User: The target is 3-dehydroquinate dehydratase from Methanococcus maripaludis: MICIPVIDENVSDAINSAKEALKYGDIVEFRVDLLNDVTFEDIEKFSKIPSILTIRAEWEGGAWKKSDNERIELLKYAIKNNAKFIDIELKEERNLELVKYRNEIGSKTKIIVSYHDFEKTPEIDELIDVVEKELKIGDIAKFATFAHSKEDTLKILNLMNKYSGKIIAIGMGESGKLTRILGLDFGSILTFASMEGKASAPGQVDVKKLKEILELIE

The starting design is a 93-residue minibinder: GVDELLDRFLEEIDEIQARYDKDDEEESRRALRALLRLYRRFKRRIRRVSSDPRIERRIAEVRSRMRDAILRAMIRAGGDPFPIILEVARARR

In silico complex, binder last:
Amino acid sequence: MICIPVIDENVSDAINSAKEALKYGDIVEFRVDLLNDVTFEDIEKFSKIPSILTIRAEWEGGAWKKSDNERIELLKYAIKNNAKFIDIELKEERNLELVKYRNEIGSKTKIIVSYHDFEKTPEIDELIDVVEKELKIGDIAKFATFAHSKEDTLKILNLMNKYSGKIIAIGMGESGKLTRILGLDFGSILTFASMEGKASAPGQVDVKKLKEILELIE
Amino acid sequence: GVDELLDRFLEEIDEIQARYDKDDEEESRRALRALLRLYRRFKRRIRRVSSDPRIERRIAEVRSRMRDAILRAMIRAGGDPFPIILEVARARR
């Protein structure tokens, strides 16, 4: 799947951006933490759109300013509304509470457990430990790490192959672009691509260009 | 049958890896091109295969082996592999 981040600052613009993005991608990621304000009704609206709902914590590089309890309650509401995916960090102490809630109410929501390193790509054994812990908690493991070299990029692709169909792995930055181009082919569940001028992470490829490349290499 | 098809793909991986000197960057680039062409052919042939659990497991194992061979060739070839990926994609005819 091609996932397009929605980084708008108000709900109306985010919904319009999602509609436009879905002409090119398969799902969107709502960066709910980037909204100036958000209500439970807004979460319900987002949950009806094919999407990942992400309320990225400040300590994991996000912009969420309100309480962690409010963040968790909004994600529970997304689960209640059968959002396709939610994203919750490996480091979030209450991540199992979300999984328990999903199971208790019989929600269809799949839970992505995520890890970010904005400075480097850790050693392969460390990343394997991250992925294994994430798969014990949620349905899908995710990591996004900054790639400084071809070696980092090939390490990330190797882990996609190892965990094919259970993983989303991204090499951030210019050196990691090959992970975004080859990710789906090497077993990543999705790859992130941006609408023109709306990248949410270093090294995201324009969605139109990515689709052109993917058609060529198939 | 399908088992014989998959065995042939495994044999072709081995033949490519044996043909080219792994310690020579230019020969590793040639191996990379050959493996990328083989992988594209594999992906196309597998679309037509009916899927029972045993065959699906074998397909996944062969796919993983091909991806691993490609990654090793990218390491040995040096440089940016993307131009080679595009070259192979465009030369499909």

How does it sit?

Advisor: Every structure and binding outcome here is computed rather than measured. Residues numbered 150 and above are the target's; the others named are the binder's. Helix 2 meets Asp185 through Tyr39 and Lys43. On helix 3, Arg67 hydrogen-bonds to Asn161, Ser164 and the Asp185 and Phe186 backbone, while Leu71 rests against Leu157, Asn158 and Phe186. Helix 4 covers a hydrophobic patch including Leu178, Leu182 and Leu216. This design is our first template, the running best on which replacements are made.

User: Do tyrosine, valine and isoleucine in place of Arg44, Leu86 and Arg90 leave affinity intact?

Advisor: Yes, predicted affinity is about the same, so the template stays. Position 90 loses most of its contact with Leu216, while Ile85 gains Ile217, perhaps compensating.

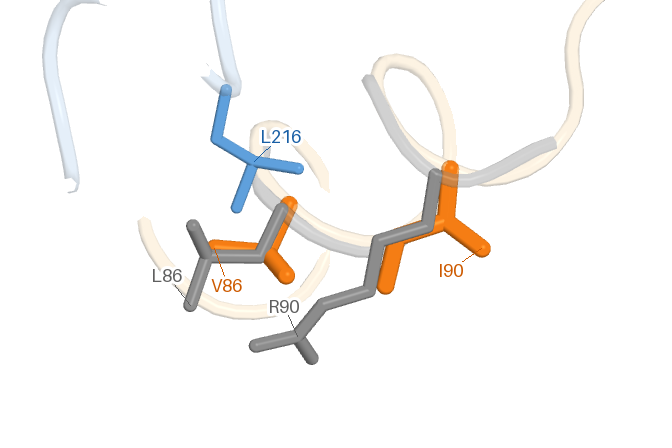
Isoleucine and valine in place of Arg90 and Leu86 near Leu216, with old side chains gray, new ones orange and target residues blue. In every panel, a dashed line is a polar contact in that particular model; the text follows the consensus of the predictions, so the two can differ.

User: Tighter or looser with arginine and tyrosine in place of Tyr39 and Gly78?

Advisor: Far looser, as modelled. The binder sits differently: position 39 leaves Asp185 for the target's tail, and Tyr78 lies against Lys150. Either replacement could be responsible.

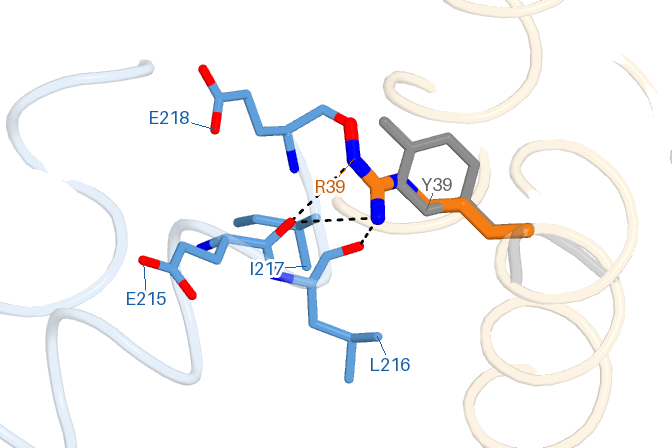
Arginine in place of Tyr39 near Glu215 to Glu218, with the old binder laid onto the new pose.

User: Are asparagine and glutamine in place of Arg67 and Arg90 an upgrade or a downgrade?

Advisor: Neither; a predicted sideways move. Asn67 loses Ser164 but still hydrogen-bonds to Asn161 and the Asp185 backbone, which may suffice. Gln90 keeps Leu216.

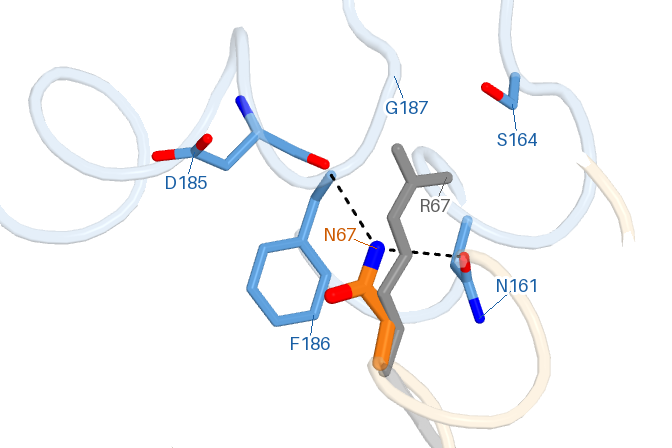
Asparagine in place of Arg67, near Asn161, Ser164 and Asp185.

User: Does affinity survive glycine, arginine, phenylalanine and alanine in place of Lys43, Asp68, Leu71 and Met74?

Advisor: No, predicted affinity drops. Lys43's salt bridge to Asp185 and Met74's contact with Leu154 vanish. In a different pose, Arg68 meets Asn161, and Phe71 moves to Leu182 and Ile217.

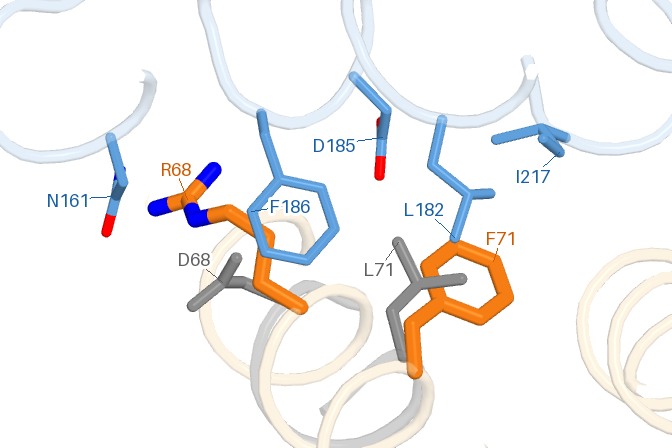
Phenylalanine and arginine in place of Leu71 and Asp68 near Asn161 and Phe186, with the old binder laid onto the new pose.

User: Tighter or looser with tyrosine, threonine and methionine in place of Arg44, Arg67 and Leu71?

Advisor: Much looser, by prediction, and the pose shifts. Short Thr67 keeps Asn161 but loses the bonds to Ser164 and the target backbone, a plausible cost. Met71 also trades Asn158 for Leu154.

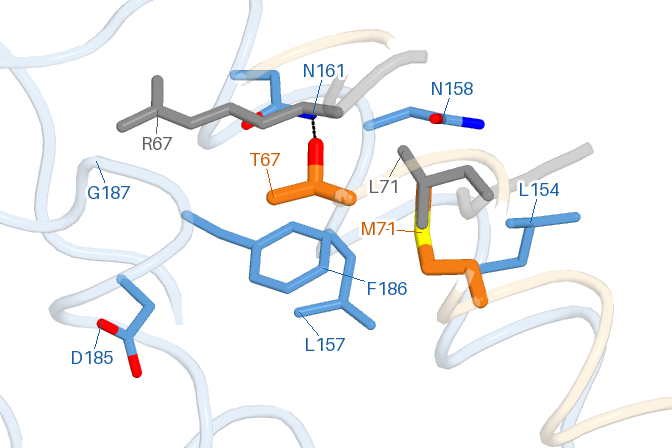
Threonine and methionine in place of Arg67 and Leu71, near Leu154, Asn161 and Phe186.

User: Upgrade or downgrade with arginine and tyrosine in place of Ser64 and Leu71?

Advisor: A predicted downgrade. Position 64 keeps its backbone bond to Asn161, but Tyr71 leaves Leu157 and Phe186 for Leu154, suggesting that a ring fits poorly there.

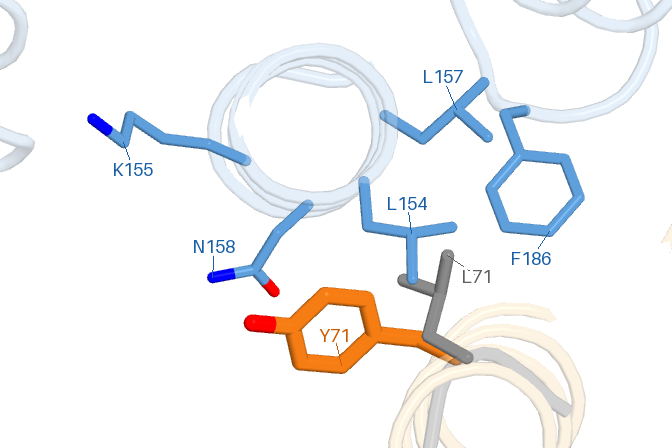
Tyrosine in place of Leu71, near Leu154, Leu157 and Phe186.

User: Do phenylalanine and alanine in place of Ile75 and Ile85 preserve affinity?

Advisor: No, computed affinity falls. Phe75 settles against Glu151 and Leu154, but Ala85 no longer reaches Leu182. That lost hydrophobic cover may outweigh the gain.

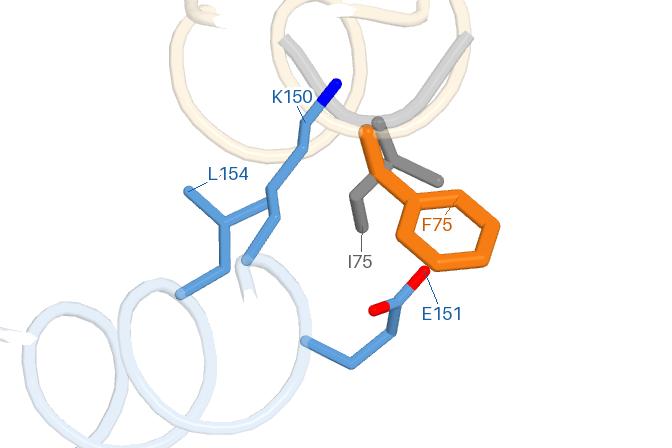
Phenylalanine in place of Ile75, near Lys150, Glu151 and Leu154.

User: Tighter or looser with phenylalanine and glutamate in place of Tyr39 and Asp68?

Advisor: Tighter, as predicted by the model, and this becomes the template. Phe39 stays against Asp185 without tyrosine's hydrogen bond, and Glu68 only grazes Asn161, as aspartate does. The hydroxyl seems dispensable, but the contacts don't explain the gain.

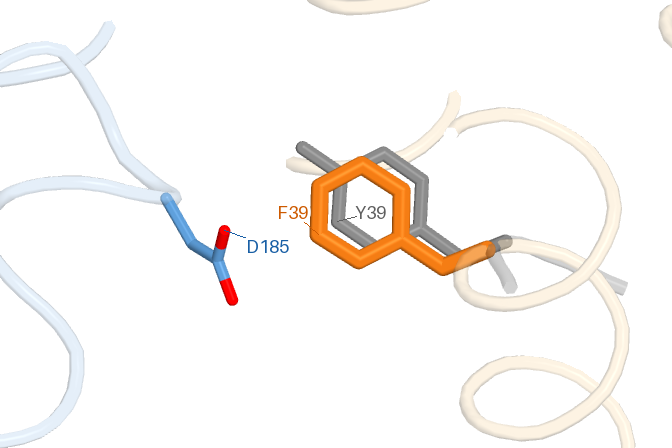
Phenylalanine in place of Tyr39, beside Asp185.

User: Are lysine, leucine and valine in place of Ile75, Phe82 and Ile85 an upgrade or a downgrade?

Advisor: A predicted upgrade, and all three carry forward. Lys75 lies against Leu154, presumably using its hydrocarbon stem. Smaller Leu82 and Val85 retain Leu178, Ile181 and Leu182, while Met74 gains Leu178 and Leu86 gains Ile213, possibly reflecting a closer fit.

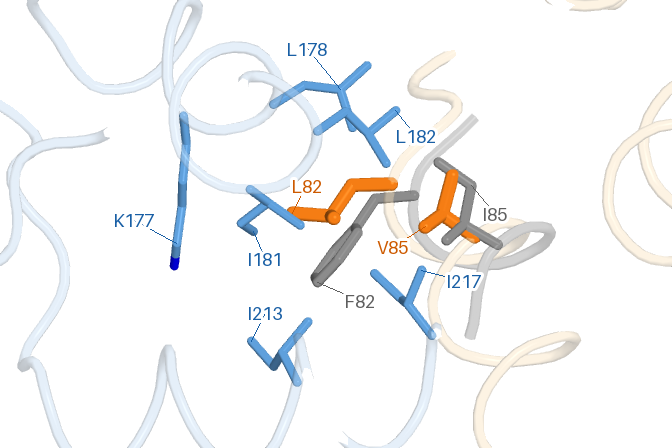
Leucine and valine in place of Phe82 and Ile85, near Leu178, Ile181 and Leu182.

User: Is affinity intact with arginine, phenylalanine and glutamine in place of Ser64, Leu71 and Arg76?

Advisor: No, predicted affinity drops sharply. Positions 64 and 67 lose their hydrogen bonds to Asn161, and Phe71, like tyrosine earlier, gives up Leu157 and Phe186. Position 76 has no lasting contact either way.

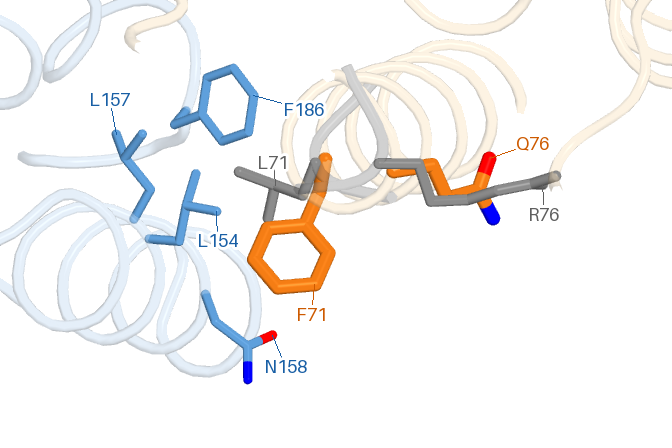
Phenylalanine and glutamine in place of Leu71 and Arg76, with Leu154, Leu157 and Phe186.

User: Tighter or looser with glutamate, isoleucine, glutamate and glycine in place of Ser50, Leu71, Arg72 and Ala89?

Advisor: Slightly tighter, as modelled, and the template takes all four. Ile71 keeps leucine's partners and adds Leu154. Gly89 largely releases Leu216 and Ile217, while Arg40 gains backbone bonds to Leu216 and Glu218. Neither glutamate engages the target, and this round isolates no single cause.

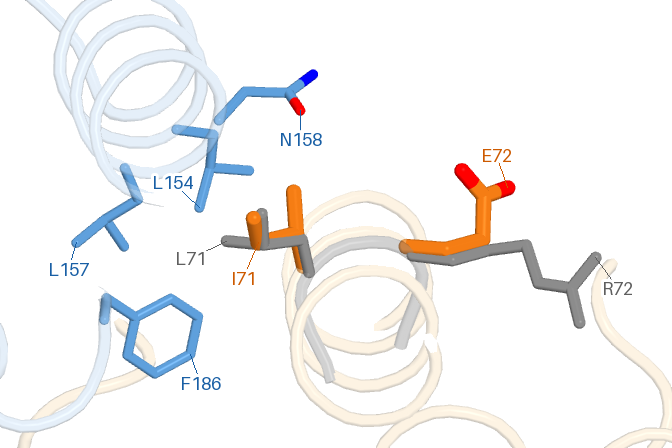
Isoleucine and glutamate in place of Leu71 and Arg72, with Leu154, Leu157 and Phe186.

User: Upgrade or downgrade with glycine and leucine in place of Lys43 and Val85?

Advisor: A slight predicted downgrade. Leu85 adds Ile217, but glycine removes the Asp185 salt bridge and may also destabilize the helix.

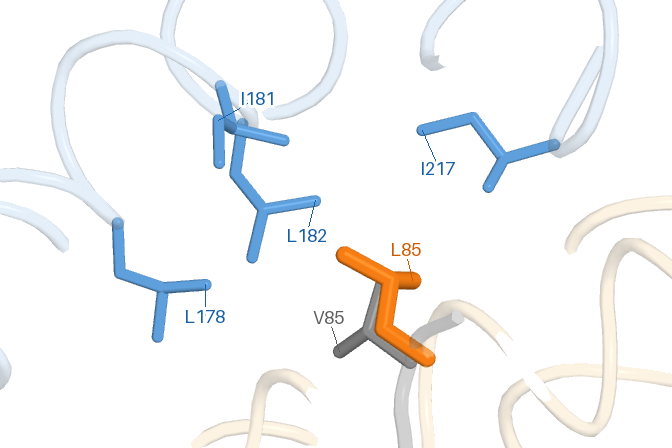
Leucine in place of Val85, near Leu182 and Ile217.

User: Does affinity hold with glycine, arginine, alanine and leucine in place of Lys43, Glu68, Met74 and Arg90?

Advisor: No, expected affinity falls steeply. Side chains that meet Asp185, Leu154 and Leu178 are cut back together, but the resulting pose is too uncertain for its contacts to be read.

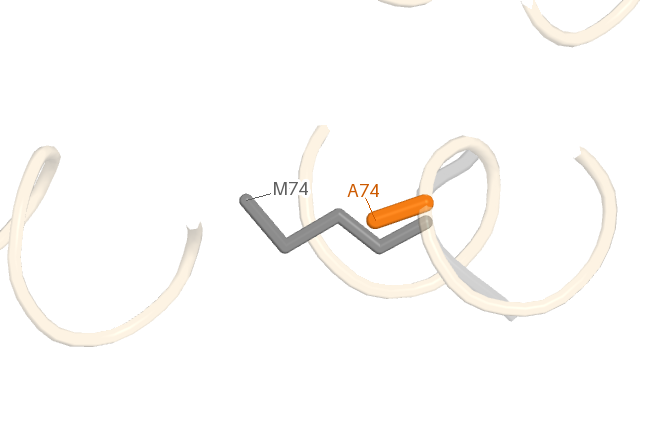
Alanine in place of Met74, with the old binder laid onto the new pose and no target residue near enough to draw.

User: Tighter or looser with glutamate, methionine, glycine and alanine in place of Arg29, Arg40, Arg48 and Pro53?

Advisor: Neither, really, by prediction, so the template stays. Met40 exchanges arginine's hydrogen bonds to the tail for contact with Ile217, apparently an even trade. The other three lie off the interface.

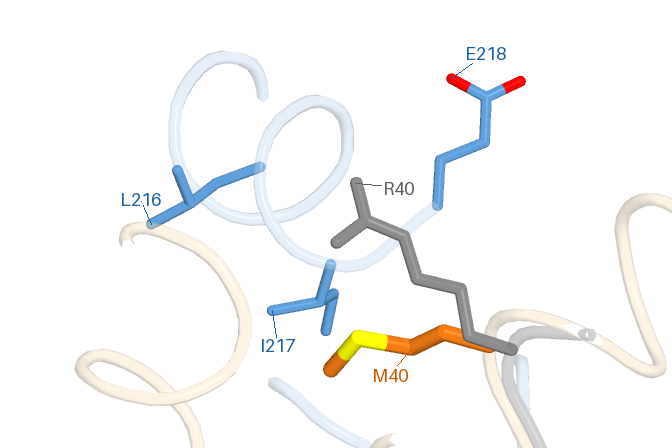
Methionine in place of Arg40, near Leu216, Ile217 and Glu218.

User: Are valine, threonine and phenylalanine in place of Gly79, Leu82 and Gly89 an upgrade or a downgrade?

Advisor: A computed downgrade. Val79 loses the loop's backbone bond to Lys150, and smaller, polar Thr82 loses Ile181. Phe89 reaches Leu182 and Ile217, but Arg40 and Arg44 lose their bonds to the tail, perhaps through crowding.

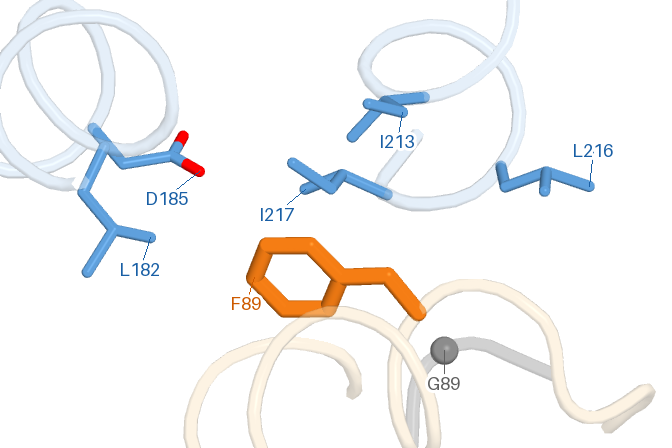
Phenylalanine in place of Gly89, near Leu182, Leu216 and Ile217.

User: Do alanine, lysine, leucine and leucine in place of Phe39, Arg67, Ile71 and Met74 leave affinity intact?

Advisor: No, predicted affinity drops greatly, and the pose shifts. Ala39 leaves Asp185, Lys67 makes none of arginine's hydrogen bonds, Leu71 retains only Phe186, and Leu74 loses Leu178. Leucine serves at 71 in earlier templates, so its losses probably reflect the shift.

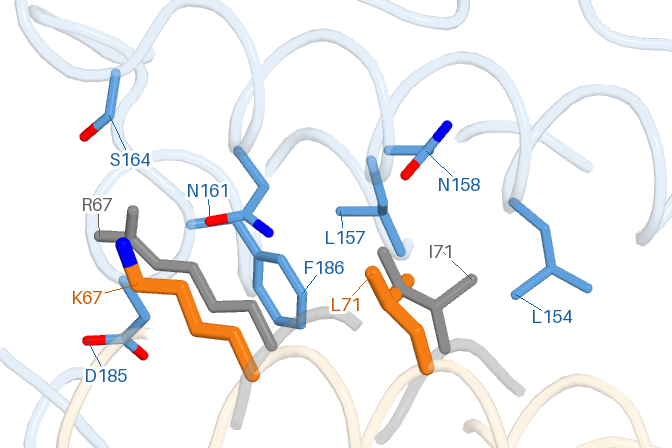
Lysine and leucine in place of Arg67 and Ile71, near Leu157, Asn161 and Phe186.

User: Which design is best overall?

Advisor: The template from round eleven, predicted to bind far better than the start: GVDELLDRFLEEIDEIQARYDKDDEEESRRALRALLRLFRRFKRRIRRVESDPRIERRIAEVRSRMREAIIEAMKRAGGDPLPIVLEVGRARR

It carries Phe39, Glu50, Glu68, Ile71, Glu72, Lys75, Leu82, Val85 and Gly89, and its interface is modelled with confidence.

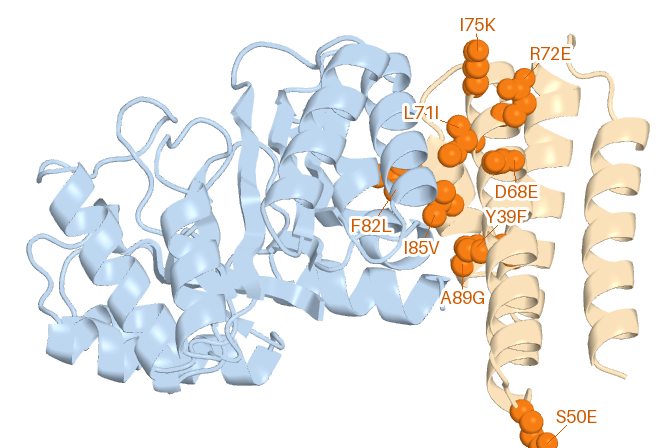
The whole final complex, target pale blue and binder pale orange, with side chains that differ from the start as orange spheres.

User: What does this target want from a binder?

Advisor: The replacements come in groups, so individual preferences are inferences. The predictions favor nonaromatic hydrophobic side chains at the center: isoleucine or leucine at 71 against Leu157 and Phe186, methionine at 74 against Leu154 and Leu178, and Leu82 and Val85 over Leu178, Ile181 and Leu182.

Around these, they favor Phe39 and positively charged Lys43 beside Asp185, serine at 64, and a side chain at 67 that hydrogen-bonds to both Asn161 and the Asp185 backbone, as arginine and asparagine do. Glycine suits 79, and a small residue suits 89. Positions 40 and 90 are more forgiving.

They disfavor designs with an aromatic ring at 71, arginine or alanine at 39, threonine or lysine at 67, or side chains stripped back at 43, 74 or 85.